# Antibody Fv designs against a KTSC domain-containing protein

The target is a KTSC domain-containing protein from Geoalkalibacter halelectricus.

Target sequence: MTEQTDIEMVEVVSSNIHSVGYDADENVLLVRFHGGALYRYLNVPENVYRGFLEAGSAGAFLNTEVKGKYEYEKAG

Starting Fv, numbered sequentially along each chain: VH: EVQLVESGGGLVQPGRSLKLSCLASGSKLGFSSMKWIRQAPGKGLEWVASIRKKGERAYYADTVKGRFTISRDNARNTLYLQMTSLRSEDTALYYCAAKSRNDDIGGLPFWGPGTVVTVSS VL: EIVLTQSPTTMAASPGEKVTLNCLASSSVLQVTWYQQKSGASPKLWIYGRSKLASGVPNRFSGSGSGTSYSLAISSMEAEDVATYYCLHHSFNPKSTFGAGTKLELK

All structures and binding outcomes here are computed predictions, and none comes from an experiment.

## CDR-L3 and CDR-H3 near Asp6 and Asn27

The first design makes the CDR-L3 change L:N93S (H: and L: mark the binder's heavy and light chains; target residues have no prefix). It is predicted to be tolerated, with no real gain or loss. L:Asn93 rests against Asp6, while the shorter serine only grazes Gln4. Elsewhere, H:Ser32 and H:Lys99 gain contacts with Asp25, and H:Lys53 loses its salt bridge to Glu46. These shifts may cancel out. The starting Fv remains the parent, the design on which the next change is made.

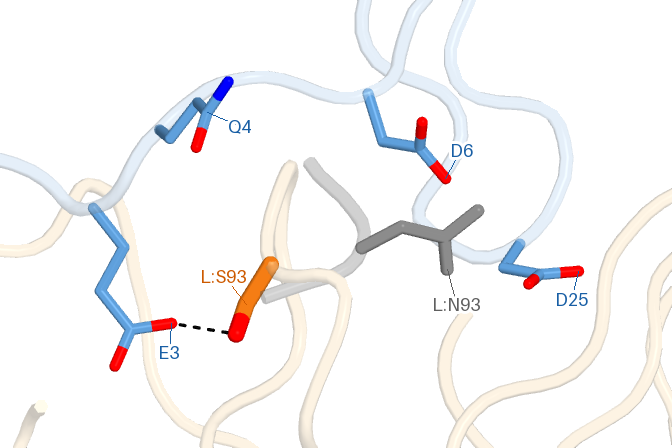
L:N93S near target Glu3, Gln4, Asp6 and Asp25, with the old side chain gray, the new one orange and target residues blue. Here and below, any dashes link polar atoms that lie close in one sampled model; the discussion ignores those that don't recur across predictions.

H:I105Q, in CDR-H3, is favored by the calculation. Both side chains only brush Asn27, so direct contact does not explain the gain. The neighboring H:Asp104 gains a backbone hydrogen bond to Asn27, while L:Asn93 leaves Asp6. A polar residue here may help the loop settle against the target. This design becomes the parent.

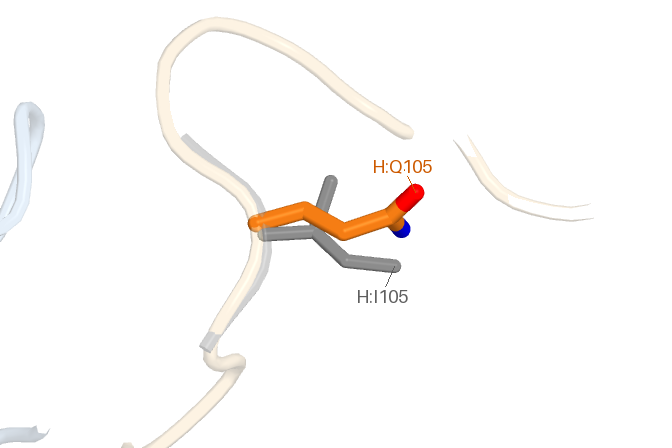
H:I105Q, with no target residue near enough to be drawn.

## Around the target loop at Asp25 and Glu26

With L:Q31D in CDR-L1, the Fv is far less likely to bind, by the model. The parent's L:Gln31 hydrogen-bonds to Glu26 and lies against Leu42, whereas the variant cannot be reliably placed on the target. Aspartate probably fares badly because it replaces a hydrogen-bond donor with a negative charge beside an acidic residue. The parent is kept.

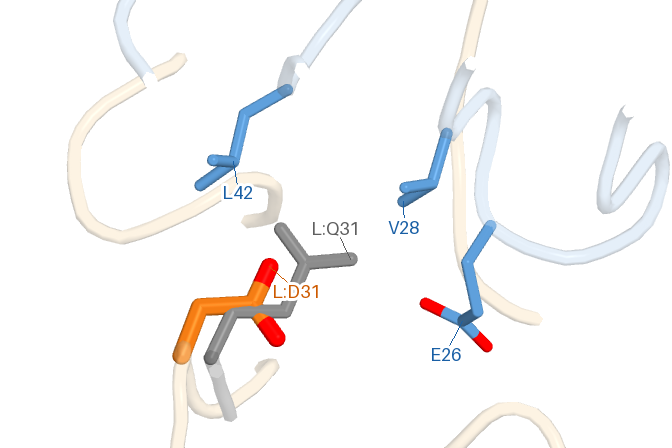
L:Q31D laid onto the parent's pose, with target Glu26, Val28 and Leu42.

H:D104Y + H:G106K + L:R50V is predicted to be severely damaging. In the parent's CDR-H3, the H:Asp104 backbone bonds to Asn27, and H:Gly106 skims Asp25, Glu26 and Asn27. In CDR-L2, L:Arg50 leans on Leu42 and forms salt bridges with Glu71 and Glu73. No dependable complex emerges for the variant. Valine cannot keep those bridges, and lysine may crowd the loop, but the effects cannot be separated. The changes are dropped.

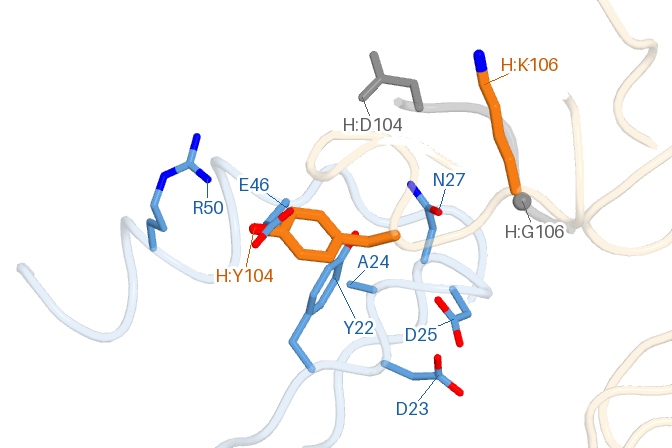
H:D104Y + H:G106K laid onto the parent's pose, with target Asp23, Ala24, Asp25, Asn27, Glu46 and Arg50 among the residues drawn.

The calculation disfavors H:K99R in CDR-H3. H:Lys99 hydrogen-bonds to Asn27 and the Ala24 backbone, and lies against Asp25. Arginine keeps all of this and adds a bond to the Asp25 backbone, while L:Phe92 reaches Glu3. However, the backbone bond from H:Asp104 to Asn27 disappears. The bulkier guanidinium group may disturb the loop enough to outweigh the added contacts. Lysine stays.

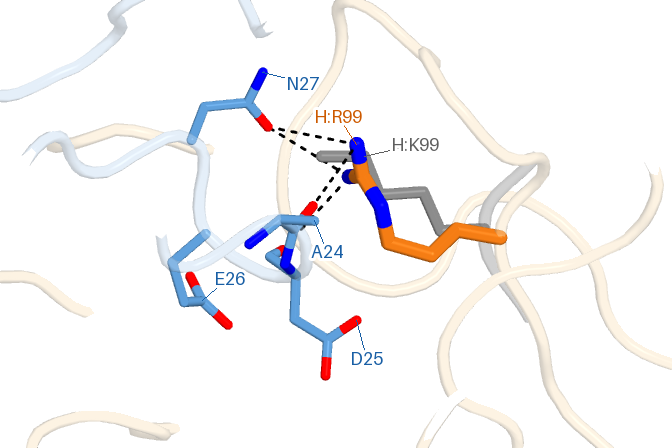
H:K99R with target Ala24, Asp25, Glu26 and Asn27.

## The light chain at Leu42 and Asn43

The framework change L:Y48G is strongly disfavored. Tyrosine and glycine both make only marginal contact with Asn43, but the interface shifts around them. H:Gln105 and H:Gly106 engage Asn43, and L:Ser51 bonds to Glu71. Meanwhile, H:Lys99, H:Asp104 and H:Gly107 lose their hydrogen bonds to Ala24, Asn27 and Asp25, respectively. The aromatic ring plausibly holds CDR-H3 in position, and it is retained.

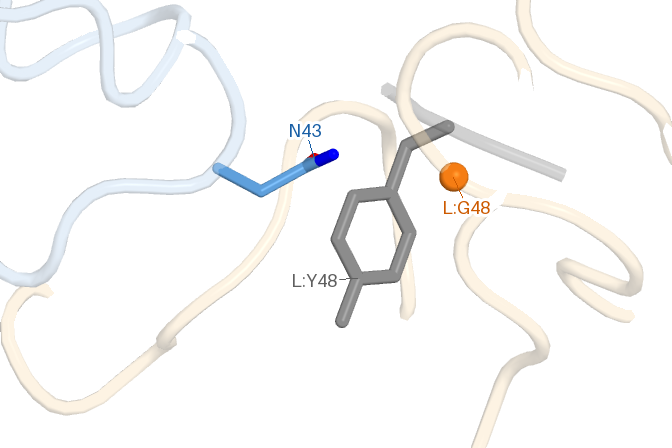
L:Y48G beside target Asn43.

H:R57N + L:L30S + L:R50N makes binding much less likely, by the model. In the parent, H:Arg57 of CDR-H2 forms a salt bridge with Asp6, and L:Arg50 pairs with Glu71 and Glu73. L:Leu30 of CDR-L1 nestles among Val28, Arg40, Leu42 and Glu73 on the target's strands. The variant has no well-defined placement. Its small, neutral side chains presumably give up both charge pairing and nonpolar contact, though no single change can be blamed. The parent stands.

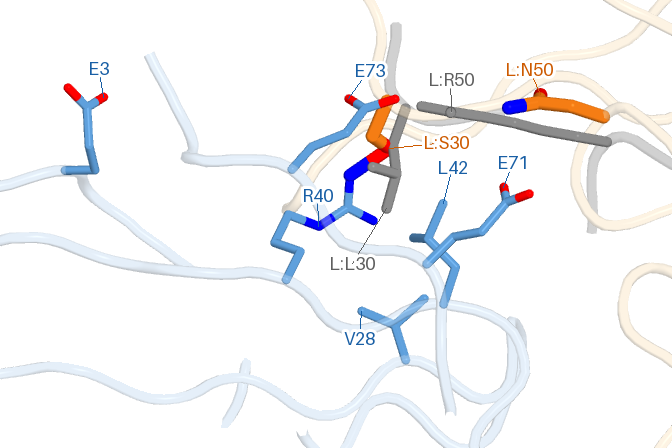
L:L30S + L:R50N with target Glu3, Val28, Arg40, Leu42, Glu71 and Glu73.

L:K52N, in CDR-L2, is predicted to be damaging. L:Lys52 lies along Asn43, and asparagine replaces that contact with a hydrogen bond to the same residue. The contacts alone do not explain the loss, although lysine's positive charge may suit this acidic target. The change is not kept.

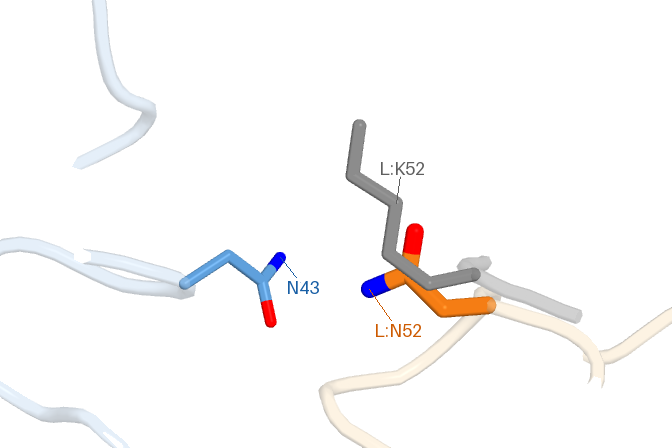
L:K52N beside target Asn43.

For H:S32F + L:L30F + L:S91A, the predicted damage is large. In the parent, H:Ser32 of CDR-H1 lightly meets Ala24 and Asp25, and L:Ser91 of CDR-L3 just reaches Asp23 and Glu26. L:Leu30 occupies its patch around Val28 and Leu42. The model finds no convincing arrangement for the variant. Either phenylalanine could be too bulky for its site, but neither is tested alone. All three changes are discarded.

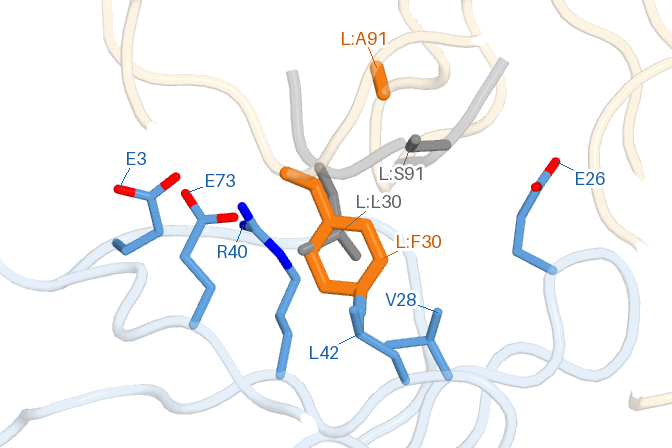
L:L30F + L:S91A with target Glu3, Glu26, Val28, Arg40, Leu42 and Glu73.

H:D104E + L:S28Q + L:Q31I is predicted to be advantageous. H:Glu104 keeps the backbone bond to Asn27, and neither L:Ser28 nor L:Gln28 in CDR-L1 makes lasting contact. L:Ile31 gives up glutamine's hydrogen bond to Glu26 and instead fits against both Glu26 and Leu42. Nearby, L:Ser91 closes on Glu26, and new backbone hydrogen bonds link H:Gly107 to Glu26 and L:Phe92 to Asp23. Isoleucine may seat the interface more snugly, although the gain belongs to the set. This design becomes the parent.

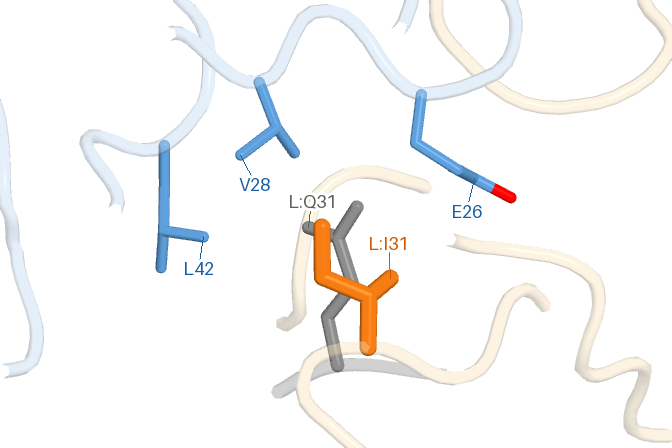
L:Q31I with target Glu26, Val28 and Leu42.

L:G49Y, in CDR-L2, is heavily disfavored by the calculation. L:Gly49 hydrogen-bonds to Asn43 through its backbone, and with tyrosine no reliable binding mode is found. Such a close backbone approach probably leaves no room for a large ring. Glycine stays.

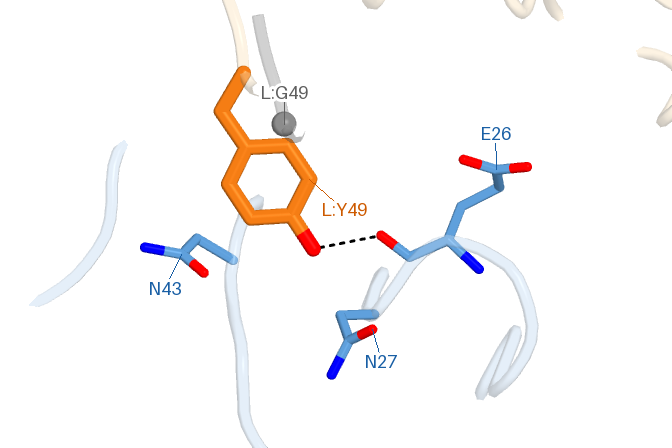
L:G49Y with target Glu26, Asn27 and Asn43.

## The acidic loop and its flanks

With H:Y59L + H:D103Q + L:H90Q, the Fv is more likely to bind, by the model. In CDR-H2, H:Tyr59 hydrogen-bonds to Asp6, whereas leucine makes no persistent contact, and H:Arg52 also releases the Asp6 backbone. In CDR-H3, H:Gln103 preserves the backbone bond to Asn27, and H:Arg101 gains a salt bridge to Glu46. In CDR-L3, L:Gln90 keeps histidine's hydrogen bond and close contact with Glu26 but no longer meets Asp25. Removing a negative charge near an acidic surface may help, though the contributions are not isolated. All three changes pass into the new parent.

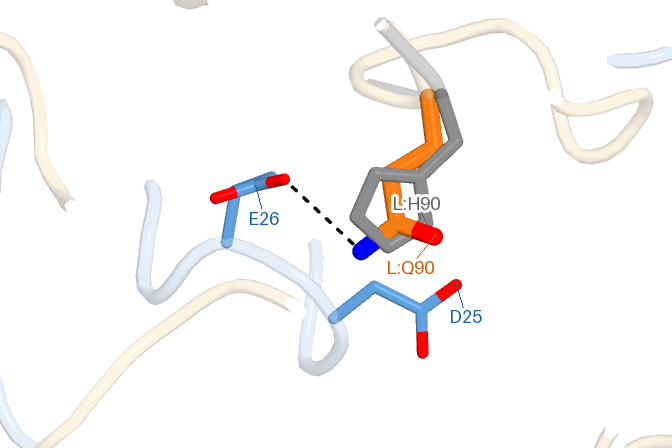
L:H90Q with target Asp25 and Glu26.

The calculation strongly disfavors H:S33D + H:K99F + H:G106F. In the parent, H:Ser33 of CDR-H1 hydrogen-bonds to Asp25, H:Lys99 bonds to Ala24 and Asn27, and H:Gly106 skirts the same stretch. The variant's position is left unresolved. Aspartate could repel Asp25, while the phenylalanines remove lysine's donor group and add bulk, and any of these might be responsible. The parent is unchanged.

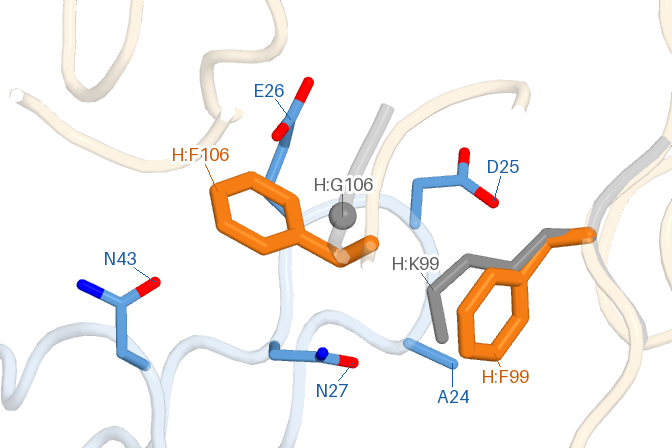
H:K99F + H:G106F laid onto the parent's pose, with target Ala24, Asp25, Glu26, Asn27 and Asn43.

L:G49Y + L:R50V + L:S91I is predicted to be very damaging. The parent's residues engage Asn43, the Glu71 and Glu73 pair, and Glu26, respectively, while the variant yields no trustworthy complex. L:G49Y is already strongly disfavored alone and may account for the result, so little can be inferred about its partners. The set is rejected.

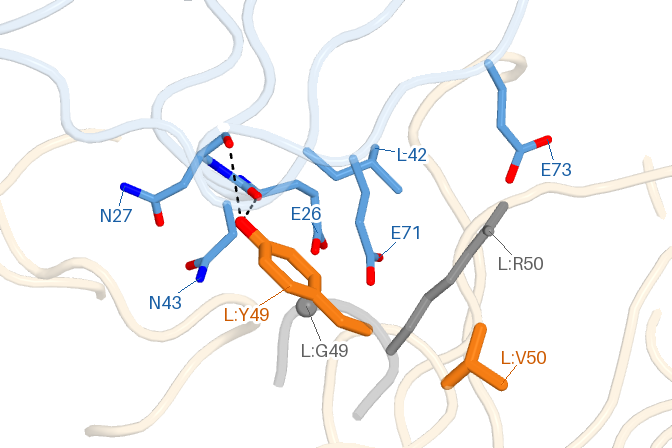
L:G49Y + L:R50V with target Glu26, Asn27, Leu42, Asn43, Glu71 and Glu73.

H:R101Y + H:Q105S + L:Q90K leaves the Fv far less likely to bind, by the model. Replacing H:Arg101 removes a like charge near target Arg50, but reduces the Glu46 salt bridge to a glancing contact. H:Ser105, like glutamine, only brushes Asn27. L:Lys90 trades the Glu26 hydrogen bond for salt bridges with Asp23 and Asp25, and the L:Val29 backbone bonds to Arg40. H:Lys99 shifts some contact from Ala24 to Asp25, and L:Leu30 gains Asp23 while losing Leu42 and Glu73. The new charge pairs may pull the light chain out of its fit, though the cause is not isolated. The parent is retained.

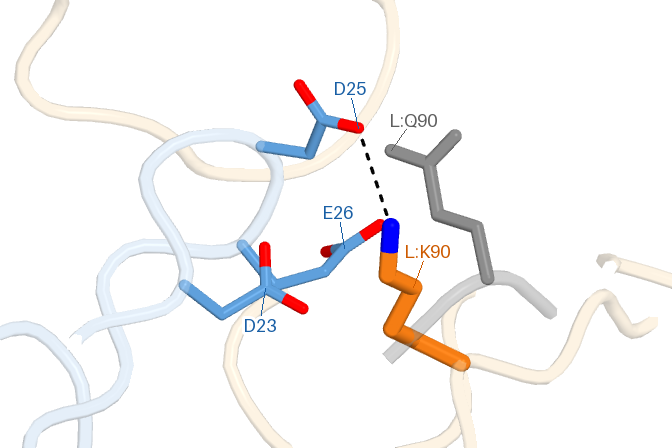
L:Q90K with target Asp23, Asp25 and Glu26.

## The whole interface

The best design overall carries H:Y59L + H:D103Q + H:D104E + H:I105Q + L:S28Q + L:Q31I + L:H90Q. The calculation favors it far above the starting Fv and predicts its interface with confidence.

Final Fv: VH: EVQLVESGGGLVQPGRSLKLSCLASGSKLGFSSMKWIRQAPGKGLEWVASIRKKGERALYADTVKGRFTISRDNARNTLYLQMTSLRSEDTALYYCAAKSRNQEQGGLPFWGPGTVVTVSS VL: EIVLTQSPTTMAASPGEKVTLNCLASSQVLIVTWYQQKSGASPKLWIYGRSKLASGVPNRFSGSGSGTSYSLAISSMEAEDVATYYCLHQSFNPKSTFGAGTKLELK

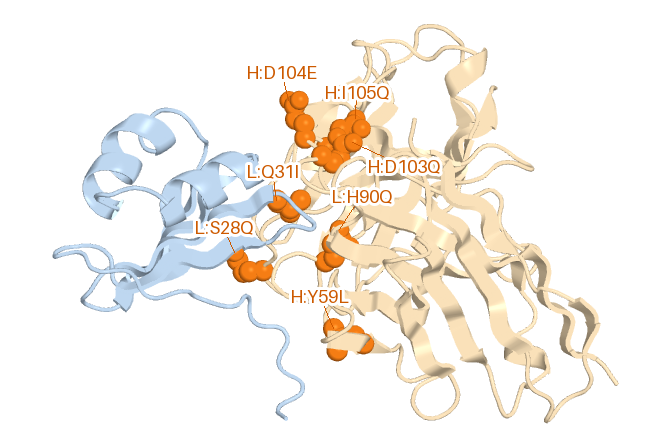
The whole final complex, with the target pale blue, the binder pale orange and side chains that differ from the start as orange spheres.

The predictions favor a binder that holds the target from Ala24 to Asn27 with hydrogen bonds. These come from the small hydroxyl side chain of H:Ser33, from H:Lys99 (preferred over arginine), from a neutral L:Gln90, and from the backbones of H:Gln103, H:Glu104 and H:Gly107. A polar H:Gln105 is preferred over isoleucine. Beside this network, nonpolar L:Leu30, L:Ile31 and L:Phe92 cover the surface around target Val28 and Leu42. Positive side chains serve on the flanks: L:Arg50 at Glu71 and Glu73, H:Arg101 at Glu46, and L:Lys52 along Asn43. Contacts with Asp6 appear dispensable.

The clearest things to avoid, from single changes, are an acid in place of L:Ile31, a large ring in place of L:Gly49, and removal of the framework side chain of L:Tyr48. Combined changes also caution, less directly, against enlarging H:Gly106, resizing L:Leu30 or neutralizing L:Arg50. Added hydrogen bonds and salt bridges are not favored when they come at the cost of the CDR-H3 backbone bonds or the light chain's nonpolar fit.